Mutating a nanobody against a CdiI immunity protein domain

A histidine, set on a helix and able both to hydrogen-bond and to offer a flat ring for packing, marked the binding site on the target, a CdiI immunity protein domain-containing protein from Comamonadaceae. All structures here were computed, and every outcome reflected a prediction's rating of the interface rather than a measurement.

Target sequence: MRFELIDHLTKVYFGQDADILFGETGAEIMASYRESSTPAELAALRAEIADYLGSHDDVEAAFARDFPRDYIPEDFGTSAKQFLDSVLAAVQ

Starting nanobody, numbered sequentially along the chain: EVQLQESGGGLVQAGGSLRLSCAASGSEFEIILEGWYRQAPGKQREVVAVIHNDGKKRYVDSVKGRFTISRDNAKNTVYLQMNSLKPEDTAVYYCNVMQGSPYGPTEWGKGTLVTVSS

Predicted starting complex, target first:
Amino acid sequence: MRFELIDHLTKVYFGQDADILFGETGAEIMASYRESSTPAELAALRAEIADYLGSHDDVEAAFARDFPRDYIPEDFGTSAKQFLDSVLAAVQ
Amino acid sequence: EVQLQESGGGLVQAGGSLRLSCAASGSEFEIILEGWYRQAPGKQREVVAVIHNDGKKRYVDSVKGRFTISRDNAKNTVYLQMNSLKPEDTAVYYCNVMQGSPYGPTEWGKGTLVTVSS
Repeated sequence: MRFELIDHLTKVYFGQDADILFGETGAEIMASYRESSTPAELAALRAEIADYLGSHDDVEAAFARDFPRDYIPEDFGTSAKQFLDSVLAAVQ
Repeated sequence: EVQLQESGGGLVQAGGSLRLSCAASGSEFEIILEGWYRQAPGKQREVVAVIHNDGKKRYVDSVKGRFTISRDNAKNTVYLQMNSLKPEDTAVYYCNVMQGSPYGPTEWGKGTLVTVSS
């Protein structure tokens, strides 16, 4: 799967019950993601996001189709672009 | 593939205690967290308690102070100690694990029924 890291991130960390499982804010959720990740895995996620953003003219439509989220924390915004940019910032 | 089996449910009077067990078997990939969930008749399944791989624990507000999640790594088993049980705790209880990429939650098992009588 070309975008399996984005798929896993959205399905697991931003899925149903994410606020109880991982944390109420995107920053808290991404802290849990970083704790469970190696530097190589974080680099792979950054590369996947860059690839996704570069591969779609209408990122909002593509992301909503491909990676629906059940949990949308306020600190990460509501758009796909805001979300992906916030994830990138959290795993720098 | 991870296989999970819940046990320890039963009929208990209000104020009583039960200890649920979740035994894991089979081959596993990286575990992020293990959790207990419950589904009461006519309700959606809800998270009850989770334990992260670093040992941090989280609980839904309705069970805080009454339920305790714990893990025995030697037995590959997660427990839910349920004290001061209330009729509202009546539900089928399920355990599940969240796995690292590319996997997510395991398939749900049959669960174990807890009935709390008044």

The binder's CDR3 backbone hydrogen-bonded to that histidine, His8, while CDR1, CDR2 and framework Val47 covered a hydrophobic patch around target Ile20, Leu21 and Phe22. Each candidate carried binder mutations made on the running best, initially this design.

1. R58K+P105F scored far below the starting design. In CDR2, Arg58 had hydrogen-bonded to the backbone of target Asp19 and Ile20, whereas CDR3 Pro105 had no stable contact. The candidate could not be placed reliably on the target, so neither mutation could be singled out.

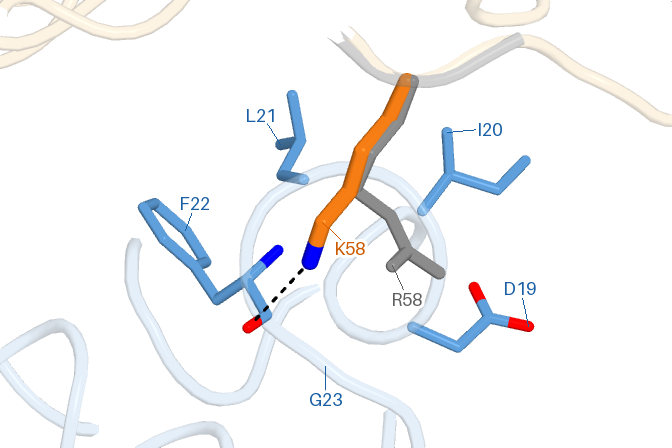
R58K near target Asp19, Ile20 and Phe22, with the old side chain gray, the new one orange and target residues blue. Here and below, any dashes link polar atoms that lie close in one sampled model; a bond that most other predictions lack is treated as absent in the text.

2. E30D+P102R was predicted to impair binding. Shortening CDR1 Glu30 withdrew a negative charge from beside target Glu41, and Arg102 in CDR3 lay against target Leu5 and bonded through its backbone to His8. These gains were perhaps outweighed by the hydrogen bonds lost from binder Arg58 and Gln99.

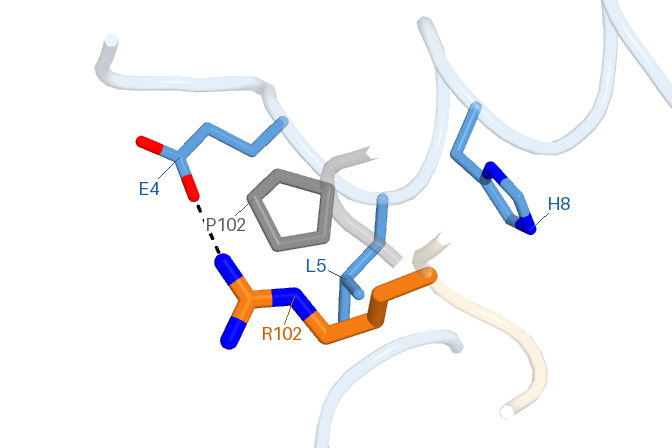
P102R beside target Glu4, Leu5 and His8.

3. With G100D+P102V, the modelled interface deteriorated sharply. Both original CDR3 residues had only grazed the target around His8. Replacing flexible glycine and rigid proline together may have reshaped the loop, but no dependable complex emerged to show it.

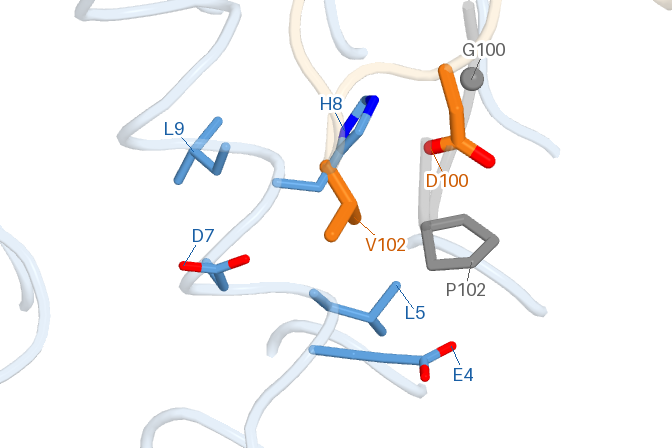
G100D+P102V overlaid on the earlier design's pose, near target Glu4, Leu5 and His8.

4. D54S+S101P was predicted to be helpful and became the running best. Serine removed a CDR2 negative charge from beside target Glu35. In CDR3, proline gave up a backbone hydrogen bond to target His8 but rested against both His8 and Leu5. Reduced repulsion, added packing or both could have been responsible.

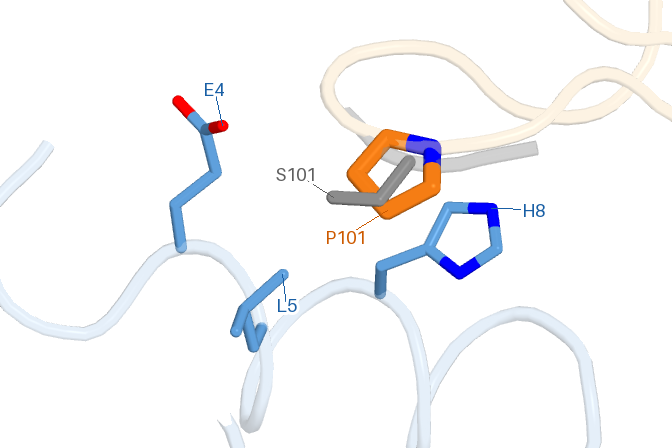
S101P beside target Glu4, Leu5 and His8.

5. I32M+K56E scored far below the new running best. Branched Ile32 in CDR1 had nestled against target Tyr13 and Phe22, whereas methionine met Ser36 instead. Reversing the charge of CDR2 Lys56 broke its salt bridge to target Glu35, so either mutation could have been costly.

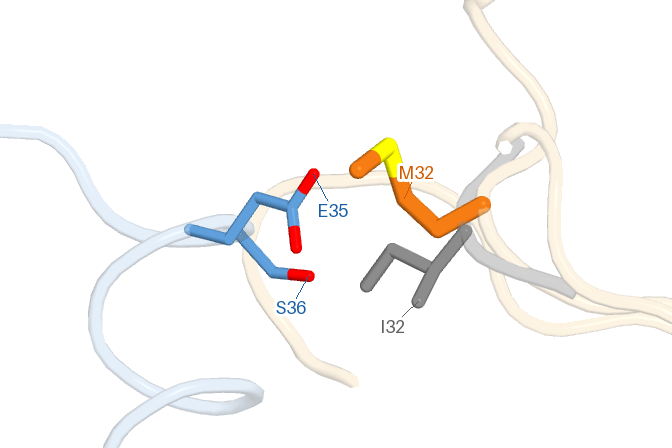
I32M near target Glu35 and Ser36, with the old binder overlaid on the new pose.

6. Y59W+G100F was predicted to be very harmful. Tryptophan in CDR2 only brushed target Ile20, as tyrosine had. Phe100 reached target Leu5, His8 and Glu41, but binder Gln99 and Tyr103 lost their backbone bonds to His8, suggesting that the bulky ring displaced the loop.

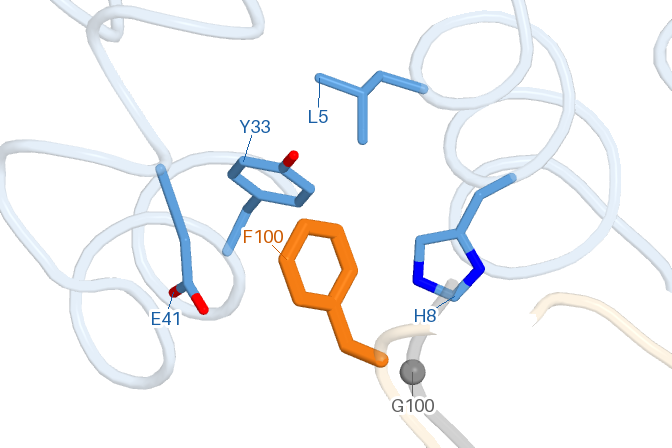
G100F among target Leu5, His8, Tyr33 and Glu41.

7. R58Y+Y59D+P102F+G104L greatly impaired predicted binding. It replaced the hydrogen-bonding Arg58, added an acid next to it, and put large hydrophobic groups in CDR3 where smaller residues had met target Glu4 and Val12. With no trustworthy placement, the cause remained unresolved.

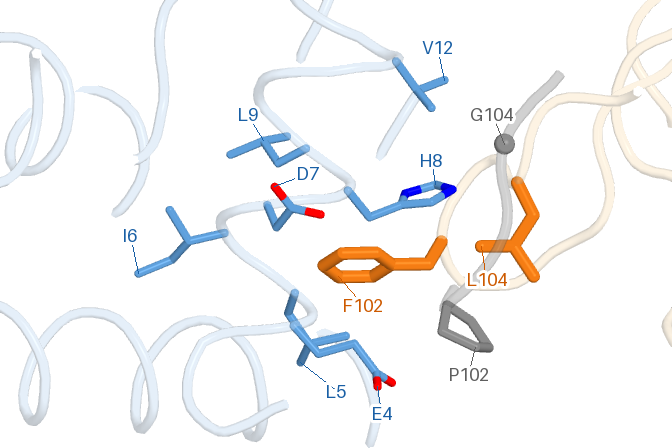
P102F+G104L superimposed on the earlier design's pose, near target Glu4, His8 and Val12.

8. L33K+Y103F scored far below the running best, and its position on the target was uncertain. CDR1 Leu33 had lain against target Leu21 and Phe22, probably poor surroundings for a charged lysine. CDR3 Tyr103 had bonded to target His8 through its backbone, which phenylalanine could in principle also do.

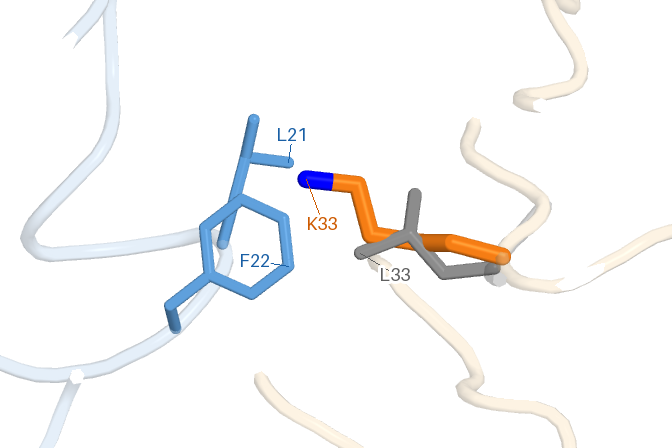
L33K overlaid on the earlier design's pose, beside target Leu21 and Phe22.

9. The modelled interface deteriorated with S54E+Q99N. Asn99 kept the CDR3 backbone bond to target His8, although binder Tyr103 traded its own for packing. Glu54 returned a negative charge to the vicinity of target Glu35, making repulsion a plausible cause, as with the original aspartate.

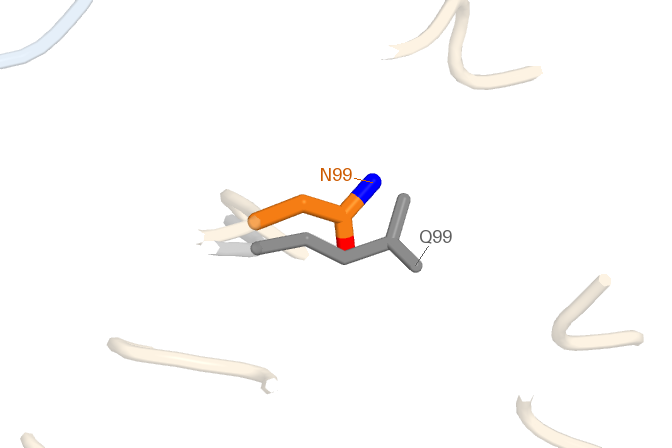
Q99N, with no target residue near enough to be drawn.

10. I32H+V50E was predicted to be strongly harmful. Ile32 had contacted target Tyr13 and Phe22, and CDR2 Val50 had covered target Leu21. Burying polar groups there would likely cost hydration with little in return, though no reliable complex was available to check this.

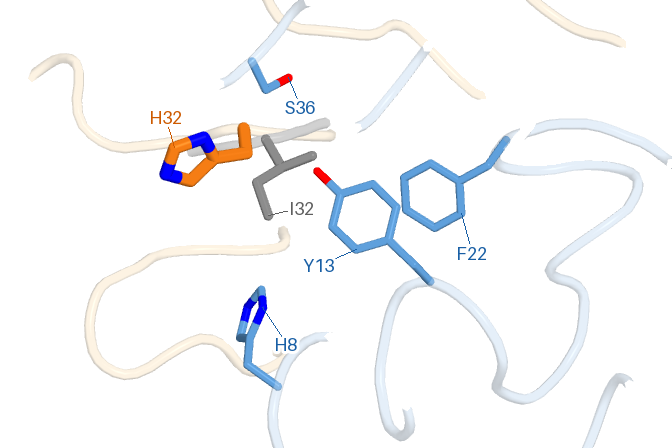
I32H superimposed on the earlier design's pose, among target His8, Tyr13, Phe22 and Ser36.

11. R58K+G100N scored far below the running best. Asn100 gained a hydrogen bond to the backbone of target Ser36, but Lys58 merely skimmed target Asp19 and Ile20, where arginine had hydrogen-bonded. Keeping the charge did not keep those bonds, and binder Ile32 also parted from target Phe22.

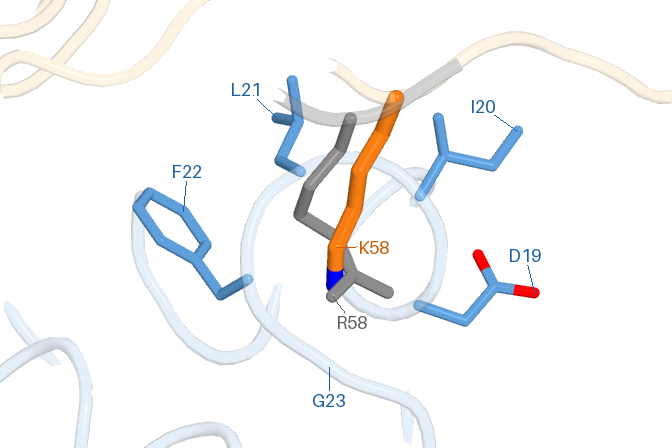
R58K beside the target stretch from Asp19 to Gly23.

12. K56R+K57T+R58N+G100K was predicted to improve binding and was carried forward. Arg56 retained the salt bridge to target Glu35 and added a hydrogen bond to target Ser32. Asn58 still bonded to the backbone of target Ile20, while position 57 remained without a stable partner. Lys100 reached the backbone of target Ser36 and formed a salt bridge with Glu41. Matching the target's acids probably helped, although no mutation was tested alone.

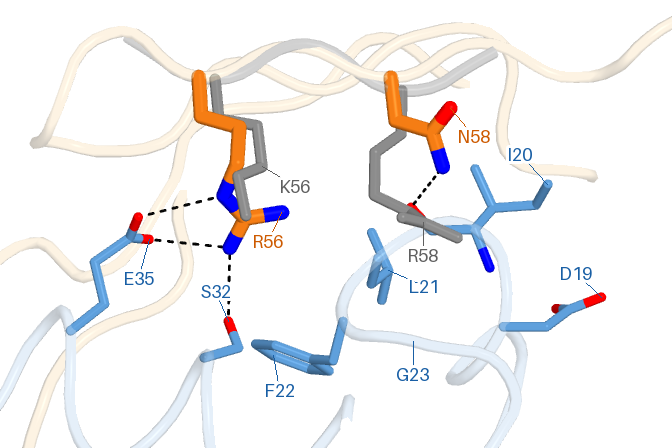
K56R+R58N near target Ile20, Phe22, Ser32 and Glu35.

13. With V50S+P101V, the modelled interface deteriorated severely. Ser50 stayed against target Leu21 and even bonded to the Ile20 backbone, but Val101 lost proline's contacts with target Glu4, Leu5 and His8. Binder His52 also let go of target Leu21 and Phe22, losses that the new bond apparently could not repay.

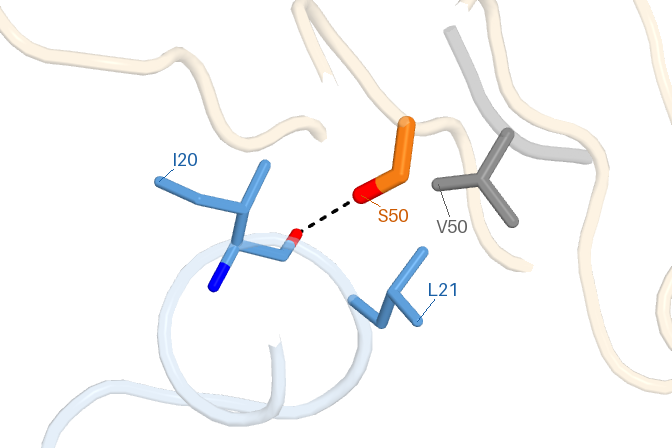
V50S beside target Ile20 and Leu21.

14. L33G+P102I was predicted to be very harmful. Glycine left no side chain to cover target Leu21 and Phe22, and Ile102 lost proline's faint contact with target Glu4. Removing leucine's hydrophobic packing seemed the likelier cause, though binder Met98 also separated from target Val12.

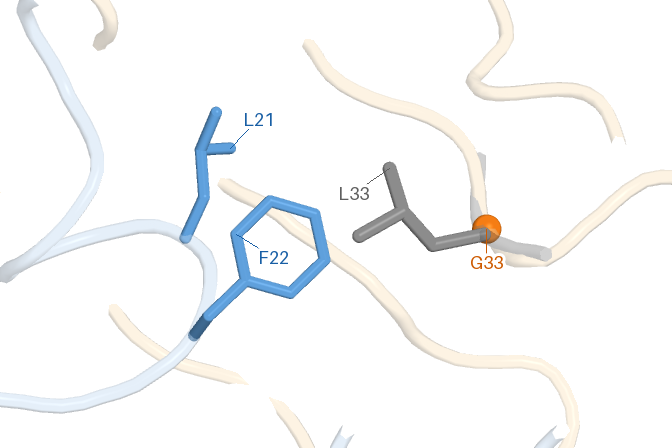
L33G beside target Leu21 and Phe22.

15. H52L+M98L scored far below the running best. In CDR3, Leu98 preserved methionine's contacts with target Val12 and Phe22. In CDR2, however, leucine reproduced neither His52's hydrogen bond to the backbone of target Leu21 nor its fit against Phe22, pointing to position 52.

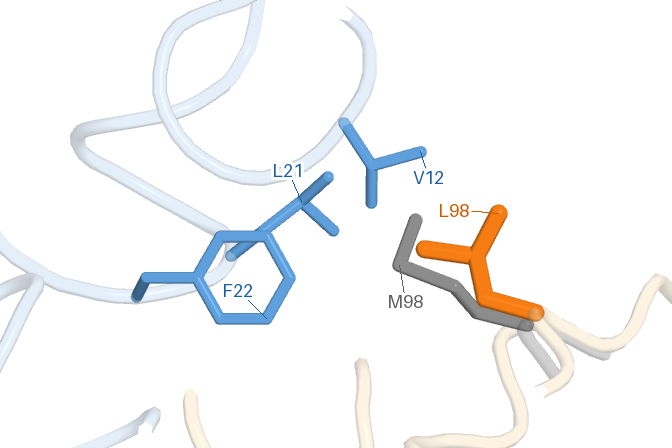
M98L near target Val12, Leu21 and Phe22.

16. H52L+Q99R was predicted to impair binding greatly. Arg99 made a backbone bond to target His8, which glutamine by then only grazed, yet Leu52 again lacked histidine's contacts. A large drop alongside a different partner mutation strengthened the case for His52.

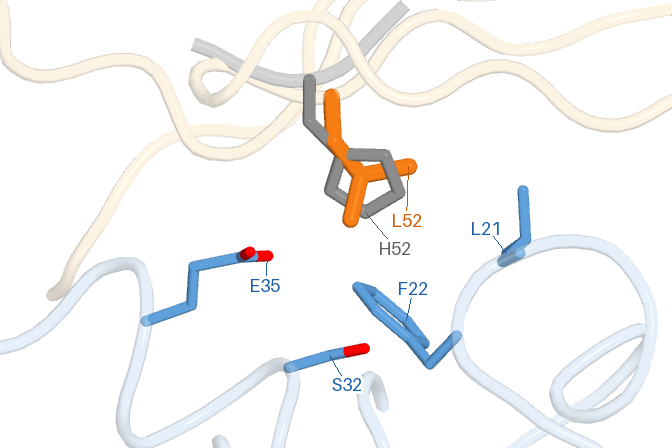
H52L among target Leu21, Phe22, Ser32 and Glu35.

17. The modelled interface improved with E34T+P102G, which became the running best. Gly102 formed a backbone hydrogen bond to target Glu4, plausibly because glycine has the amide hydrogen and flexibility that proline lacks. CDR1 position 34 had no lasting target contact before or after, so contacts could not explain any contribution from it.

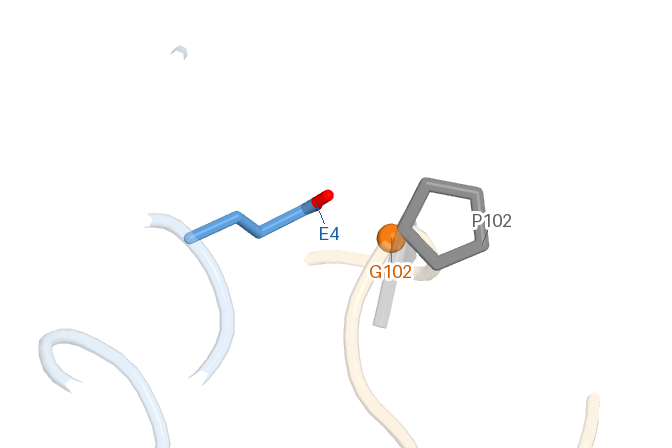
P102G beside target Glu4.

18. Y59Q+K100E scored far below the running best. Position 59 stayed at the fringe of target Ile20. Glu100 forfeited lysine's bond to target Ser36 and turned the salt bridge with Glu41 into a meeting of like charges, the probable source of the drop.

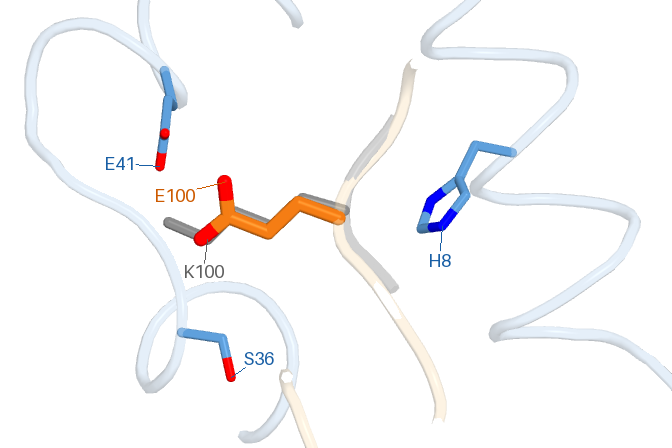
K100E near target His8, Ser36 and Glu41.

The overall best was candidate 17, which carried E34T+D54S+K56R+K57T+R58N+G100K+S101P+P102G and scored far above the starting design, with a confidently predicted interface.

Final sequence: EVQLQESGGGLVQAGGSLRLSCAASGSEFEIILTGWYRQAPGKQREVVAVIHNSGRTNYVDSVKGRFTISRDNAKNTVYLQMNSLKPEDTAVYYCNVMQKPGYGPTEWGKGTLVTVSS

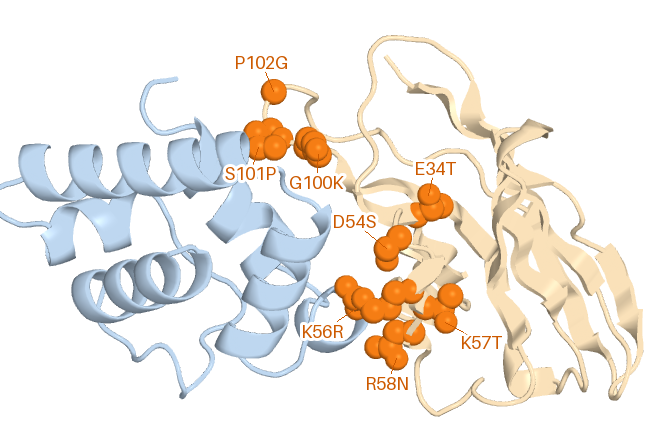
The whole final complex, with the target pale blue, the binder pale orange and side chains that differ from the start as orange spheres.

The predictions favored a hydrophobic center with charge-matched edges, although mutations always came in groups and individual roles remained inferences. Nonpolar binder Ile32, Leu33, Val47, Val50, Val60 and Met98 covered target Val12, Tyr13 and Ile20 through Phe22, while binder His52 and Asn58 hydrogen-bonded to the backbone there. Target Glu35 was best met by a small neutral Ser54 and a basic Arg56, and target Glu41 by a basic Lys100. Along the target's His8 helix, the preferred CDR3 packed through Pro101 and bonded through the backbone of Gln99 and Gly102.

The predictions disfavored candidates with acids at binder positions 54, 56 or 100, polar replacements at 32, 33 or 50, or large side chains at 102. They also argued against giving up Leu33 or His52, even when new contacts appeared elsewhere.